The starting design, a 63-residue minibinder, lay with its second helix across a mostly helical face of its target, a tautomerase family protein from Desulfovibrionaceae.

Target sequence: MPQVRINMIKGRSRAEKLAVSGVVRQAMASALGVPESGTNHRFVEFQREDWILPEGASERFVLIEATLFAGRSSQAKGDFYAAVTAGLTALGVPESDVLIVLIEGPRENWGLRGGQRADLIDMGYRVGV

Starting binder: HLSDEEKEEAKKELRKARKEFSKAMGKLRKLARKAGDRRGYIVASAADFGFSALVDILIEALS

Computed backbone of the complex, before any changes:
Amino acid sequence: MPQVRINMIKGRSRAEKLAVSGVVRQAMASALGVPESGTNHRFVEFQREDWILPEGASERFVLIEATLFAGRSSQAKGDFYAAVTAGLTALGVPESDVLIVLIEGPRENWGLRGGQRADLIDMGYRVGV
Amino acid sequence: HLSDEEKEEAKKELRKARKEFSKAMGKLRKLARKAGDRRGYIVASAADFGFSALVDILIEALS
Repeated sequence: MPQVRINMIKGRSRAEKLAVSGVVRQAMASALGVPESGTNHRFVEFQREDWILPEGASERFVLIEATLFAGRSSQAKGDFYAAVTAGLTALGVPESDVLIVLIEGPRENWGLRGGQRADLIDMGYRVGV
Repeated sequence: HLSDEEKEEAKKELRKARKEFSKAMGKLRKLARKAGDRRGYIVASAADFGFSALVDILIEALS
């Protein structure tokens, strides 16, 4: 069950933010096998002066940080990065304004569904894509 | 200051663009499937979604 922080500069409308979340949700499902029922996205918005952006980035910069179970192949991760970038580019975010970071850990690092260790319960999908 | 007629014309063009882009992405998905190109299939699907969402945002802004 990935947790996603979507970091951006303030100024996007609610509709624009939901569209960014939708691109990530679709890419998670198709590239990483994450059911849409497992979506957990939150936005972190910054004043422009509070974020020193990488060289080449603009005010449209989007940093996507996703924390997820380890076990996906490098190829599946690459498919995810490509899909998110393509979806955001088609939404109007320049390719140079997209950065994606995956943070992986073993299932026992998640406590969920009433304080249970995730490695001790059936999550309803496989990680090994 | 767009007139109501100009707004409706712009929305019509945006809907046409969405339809044409989705057709193109659909063709790319078929080609990717035939070639066994999983990444191509996934990328085309994401682009289709993103552009459709952009069009919806623009149409709402004209309403």

Near one end of that helix, binder Arg38 and Arg39 formed salt bridges with target Asp79. Along the middle, Ile42, Val43, Ala46 and Ala47 covered an alanine-rich patch of the target. Farther on, binder Phe49, Leu54 and Ile57 reached target residues including Gln26, Leu91 and Ala15, respectively.

Every gain, loss and tie described here, like every structure, was computed rather than measured. Each design was made by mutating the best binder so far, called the parent, and was compared with it.

The first design carried Ile57Val, shortening a side chain that rested on target Ala15 and Glu16. The predicted effect was negative. No reliable binding pose emerged, so any explanation is tentative, but this parent may have had little tolerance for lost packing.

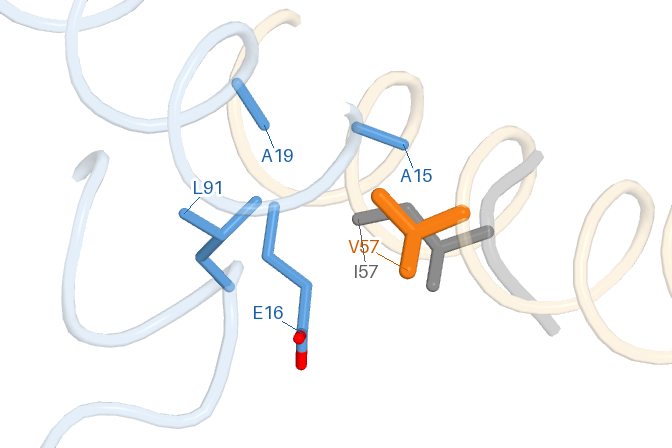
Ile57Val near target Ala15 and Glu16, with the old side chain in gray, the new one in orange and target residues in blue. Each close-up shows one of several predicted models, with close polar atoms joined by dashes; the discussion ignores those that don't recur across predictions.

Next came Arg38Lys with Ile42Met. Besides pairing with target Asp79, Arg38 hydrogen-bonded to the backbone of target Ser30 and Ala31, and Ile42 lay against all three. This design was expected to be a much weaker binder, and its placement was uncertain. Lysine offers fewer hydrogen-bond donors than arginine, and methionine is more flexible than isoleucine; either could have mattered.

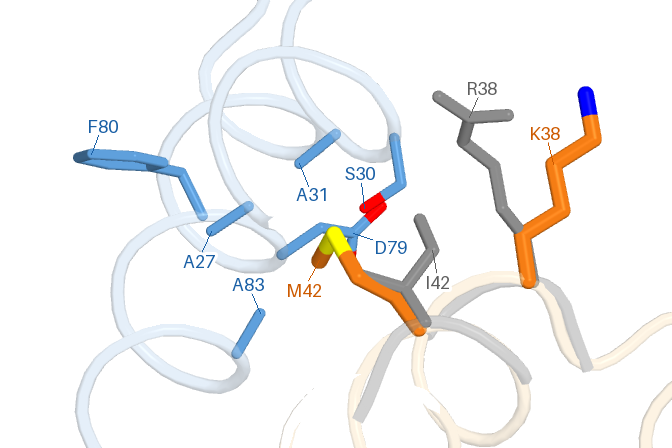
Arg38Lys and Ile42Met, overlaid on the parent's pose, near target Ser30, Ala31 and Asp79.

Phe49Asn replaced an aromatic ring that covered target Gly22, Val23 and Gln26. The predicted effect was strongly positive, and this design became the parent. Asn49 gave up the first two contacts but lay against Gln26 and hydrogen-bonded to it. Amides can both donate and accept hydrogen bonds, so this pairing plausibly helped to fix the helix in place.

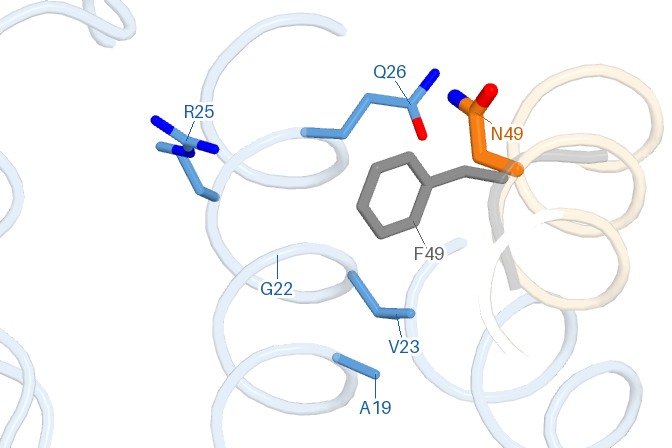
Phe49Asn beside target Gly22, Val23 and Gln26.

Ile57Val was then tried in the new parent, where Ile57 still touched target Ala15 and Glu16. The predicted effect was about neutral, and the parent was retained. Valine kept both contacts. The extra carbon of isoleucine seemed dispensable here, a reminder that a mutation's effect can depend on the rest of the sequence.

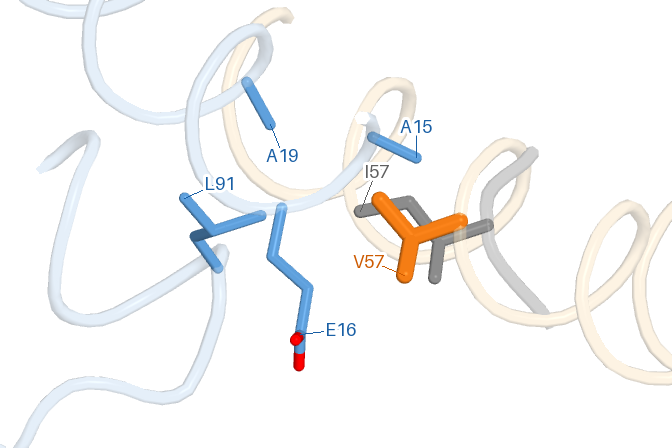
Ile57Val near target Ala15, Glu16 and Ala19.

Phe51Ile altered a residue that only grazed target Ala90 and Leu91. A far weaker binder was expected, with no dependable pose. Such slight contacts did not explain the loss; perhaps the ring supported the binder's own fold.

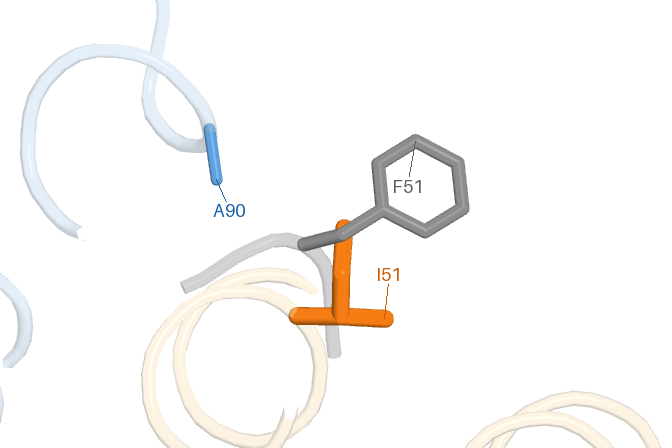
Phe51Ile near target Ala90.

Another design combined Arg39Lys, Ser45Gly and Leu54Phe. Arg39 lay along target Gly78, Asp79 and Ala82, keeping its salt bridge, while Ser45 brushed target Gln26 and Leu54 rested on target Leu91. The predicted effect was strongly negative, and the binder could not be placed with confidence. Glycine tends to destabilize helices, but an altered salt bridge or the bulkier ring could equally have been responsible.

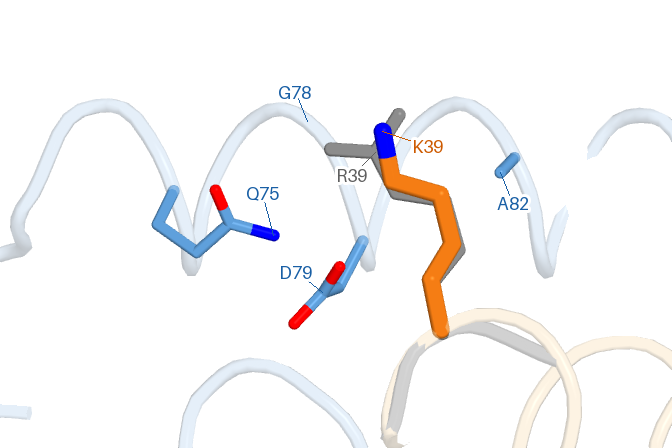
Arg39Lys, overlaid on the parent's pose, near target Gly78, Asp79 and Ala82.

Ile42Ala, Asn49Glu and Leu54Asp changed the residues that met the target's Ser30, Ala31 and Asp79 cluster, its Gln26 and its Leu91, respectively. The result was expected to bind much more weakly, and its pose was unresolved. Alanine probably left a gap, while the two new carboxylates may have been costly to pull out of water.

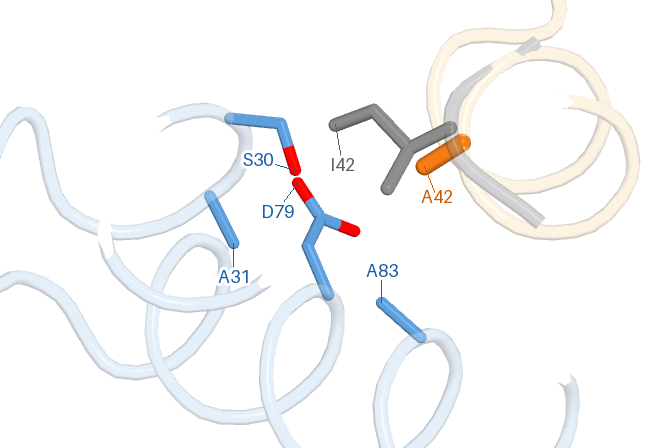
Ile42Ala, overlaid on the parent's pose, near target Ser30, Ala31 and Asp79.

Ala46Phe, Phe51Leu and Ile57Asn were tested together. Ala46 sat against target Ala83, Phe51 skimmed target Ala90 and Leu91, and Ile57 touched target Ala15 and Glu16. Their joint predicted effect was strongly negative, leaving no trustworthy pose. A ring may not fit where a methyl group already reaches the target, although the other two mutations could have contributed.

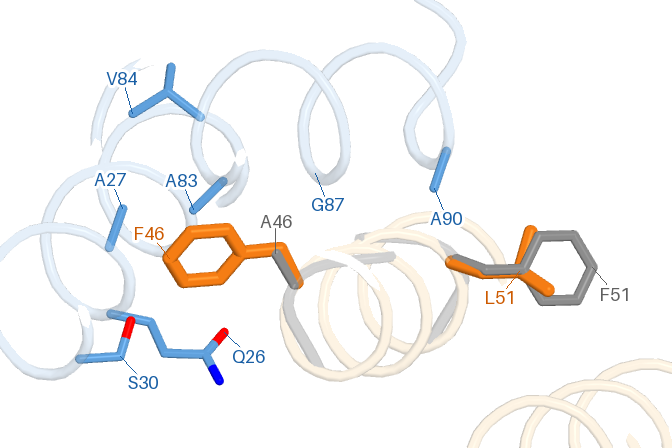
Ala46Phe and Phe51Leu, overlaid on the parent's pose, with target Gln26, Ala83, Gly87 and Ala90.

Ile42Pro and Ala46Asp fell one helical turn apart, where isoleucine covered target Ser30, Ala31 and Asp79 and alanine met target Ala83. This pair gave what was expected to be a far weaker binder, with no settled position on the target. Proline disrupts a helix's backbone hydrogen bonds, and aspartate would bring a charge to a nonpolar patch, so both were plausible causes.

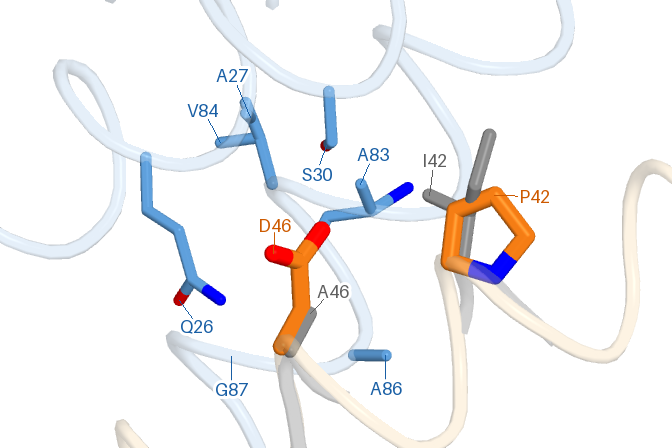
Ile42Pro and Ala46Asp, overlaid on the parent's pose, near target Ser30, Ala83 and Ala86.

Asp37Asn was paired with Leu54Arg. Asp37, in a binder loop, had no consistent contact with the target, whereas Leu54 leaned on target Leu91. The predicted effect was positive, and both mutations passed into the new parent. Asn37 likewise made no lasting contact, and Arg54 still lay against Leu91. Arginine's long stem can provide nonpolar packing while its charged tip stays hydrated. Both mutations also made the binder's net charge more positive, and neither could be credited separately.

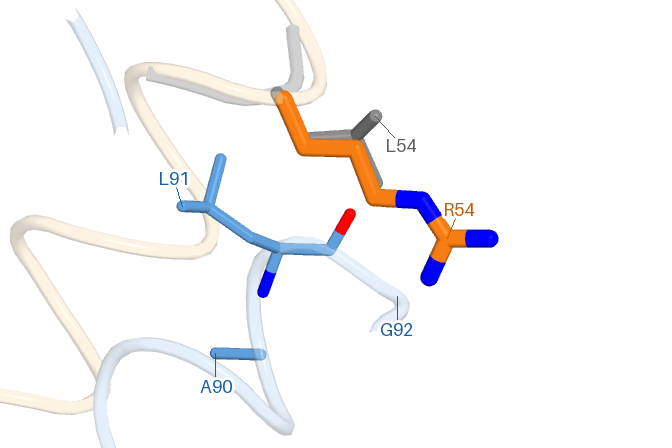
Leu54Arg beside target Ala90, Leu91 and Gly92.

The following design carried Arg38Leu and Phe51Trp. Arg38 held target Asp79 and the backbone of Ser30 and Ala31, while Phe51 made only glancing contact with target Ala90. It was expected to be a much weaker binder, and no convincing pose was found. Leucine's side chain can make neither hydrogen bonds nor a salt bridge, and the larger tryptophan may have added crowding.

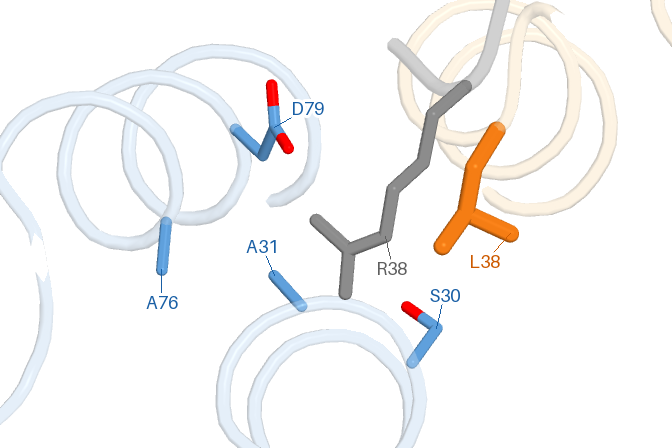
Arg38Leu, overlaid on the parent's pose, near target Ser30, Ala31 and Asp79.

Ala46Ser and Gly50Leu changed two very small residues. Ala46 met target Ala83, and Gly50 lightly touched target Val23, Gly87, Ala90 and Leu91. The predicted effect was sharply negative, with the pose left in doubt. Glycine may have allowed a close approach that leucine blocked, and serine's hydroxyl may have lacked a partner.

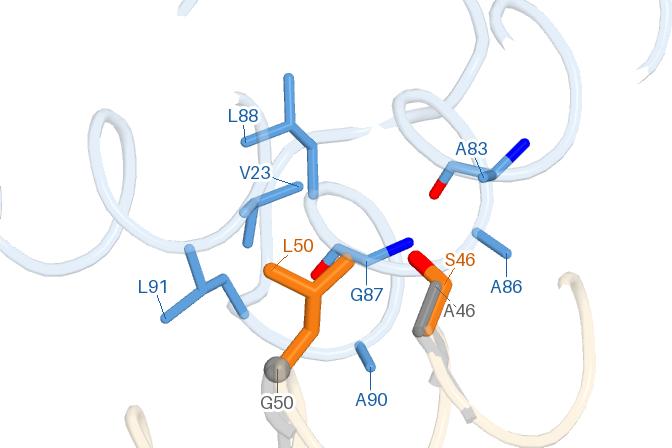
Ala46Ser and Gly50Leu, overlaid on the parent's pose, near target Val23, Ala83, Gly87 and Leu91.

Ser45Tyr enlarged a residue that just reached target Gln26. On its own, it produced a strongly negative predicted effect. Tyr45 did lie against Gln26, so added contact was no guarantee of improvement. The ring might have disturbed the neighboring pairing of Gln26 with binder Asn49, but the contacts left the cause open.

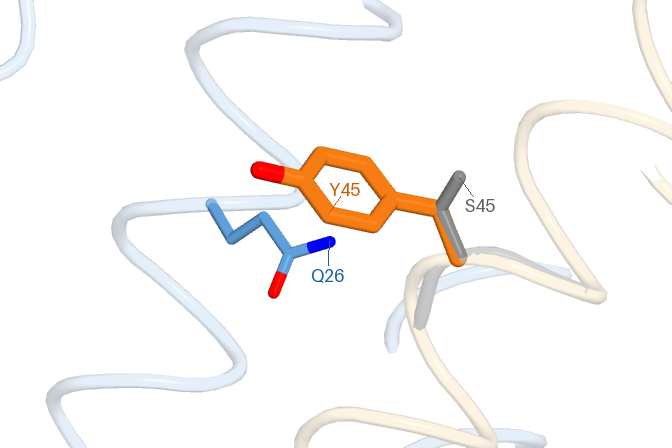
Ser45Tyr beside target Gln26.

Arg38Gln and Arg39Asp replaced both salt-bridge partners of target Asp79, and Ile57Val accompanied them beside target Ala15 and Glu16. Far weaker binding was expected, and the model could not seat the binder reliably. Since valine had been tolerated in a related parent, the arginine replacements were the likelier cause: glutamine is uncharged, and aspartate would repel Asp79.

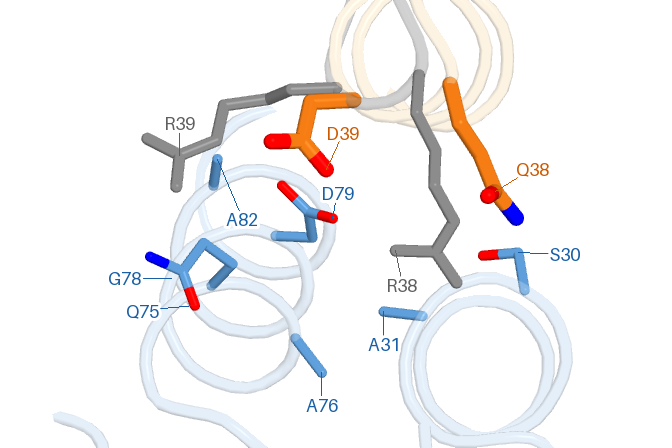
Arg38Gln and Arg39Asp, overlaid on the parent's pose, near target Ser30, Ala31, Asp79 and Ala82.

Arg38Lys was then combined with Phe51Tyr. Again, the arginine bonded to target Ser30, Ala31 and Asp79, and the phenylalanine skimmed target Ala90. This design was expected to be a weaker binder. Lys38 lost the hydrogen bonds and salt bridge, merely brushing Ser30 and Asp79, while Tyr51 remained marginal. Binder Ile42 and Val43 gained contacts with target Ala83 and Ala86, respectively, apparently without making up the loss. Positive charge alone seemed insufficient at position 38, although tyrosine's share could not be separated.

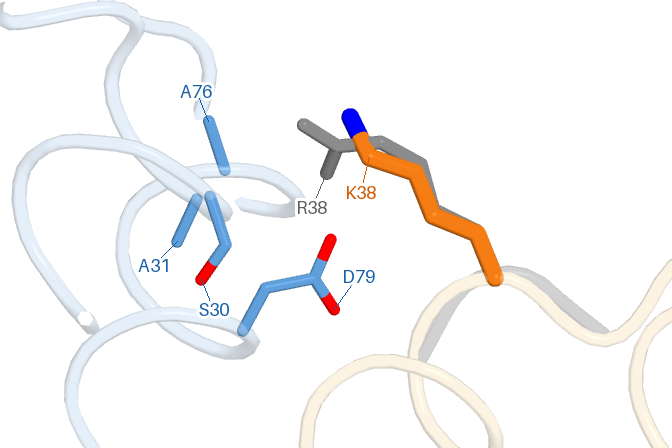
Arg38Lys near target Ser30, Ala31 and Asp79.

Ile42Leu, Asn49Phe and Ile57Val made up another design. In the parent, Ile42 touched target Ser30 and Ala31, Asn49 hydrogen-bonded to target Gln26, and Ile57 rested on target Ala15 and Glu16. The predicted effect was positive, and all three were kept. Leu42 also reached Asp79, Phe49 traded the hydrogen bond for contact with Gly22, Val23 and Gln26, and Val57 held its partners. Binder Val43 additionally met target Ala86. Broader packing may explain the gain, but restoring phenylalanine was not necessarily helpful in itself, given asparagine's earlier advantage.

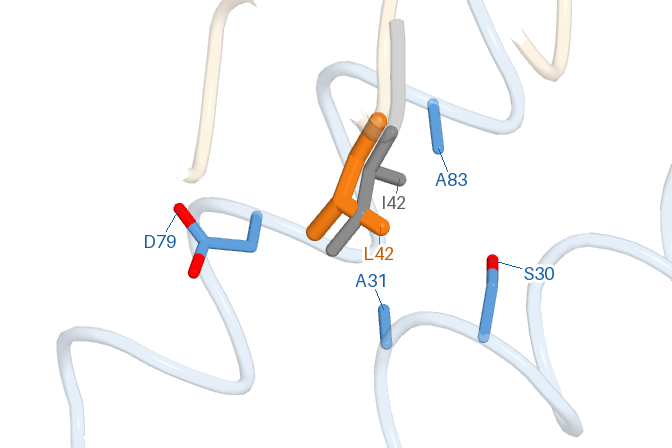
Ile42Leu near target Ser30, Ala31, Asp79 and Ala83.

That design was the best overall and was expected to be a much stronger binder than the start, with a confidently modelled interface. It differed from the start by Asp37Asn, Ile42Leu, Leu54Arg and Ile57Val, and its Arg54 also hydrogen-bonded to the backbone of target Leu91.

Final binder: HLSDEEKEEAKKELRKARKEFSKAMGKLRKLARKAGNRRGYLVASAADFGFSARVDVLIEALS

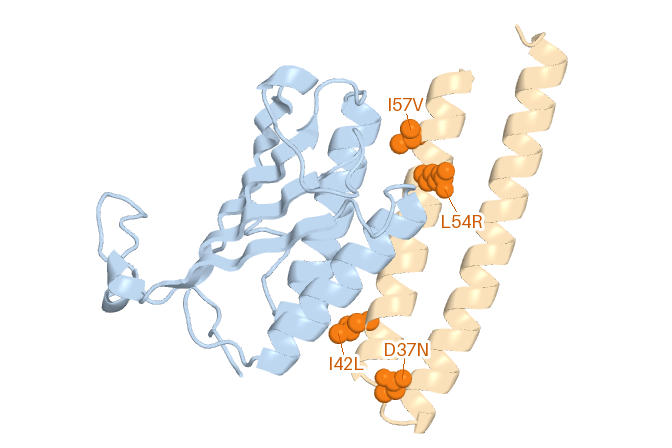
The final complex, with the target in pale blue, the binder in pale orange and side chains that differ from the start as orange spheres.

For this target, the predictions favored arginines at binder positions 38 and 39, both pairing with target Asp79 and the first also bonding to the backbone of Ser30 and Ala31. Across the target's alanine-rich patch, they favored leucine or isoleucine at 42, valine at 43 and small residues at 46 and 50. Position 49 could meet target Gln26 through either an amide or an aromatic ring, depending on context. Arginine at 54 suited target Leu91, and valine or isoleucine at 57 covered target Ala15 and Glu16.

The clearest things to avoid, each predicted from a single mutation, were tyrosine at 45 and isoleucine in place of Phe51. With less certainty, because these changes came in combinations, the predictions also disfavored replacing Arg38 or Arg39, enlarging Ala46 or Gly50, and putting proline or acidic residues on the binding face of the helix.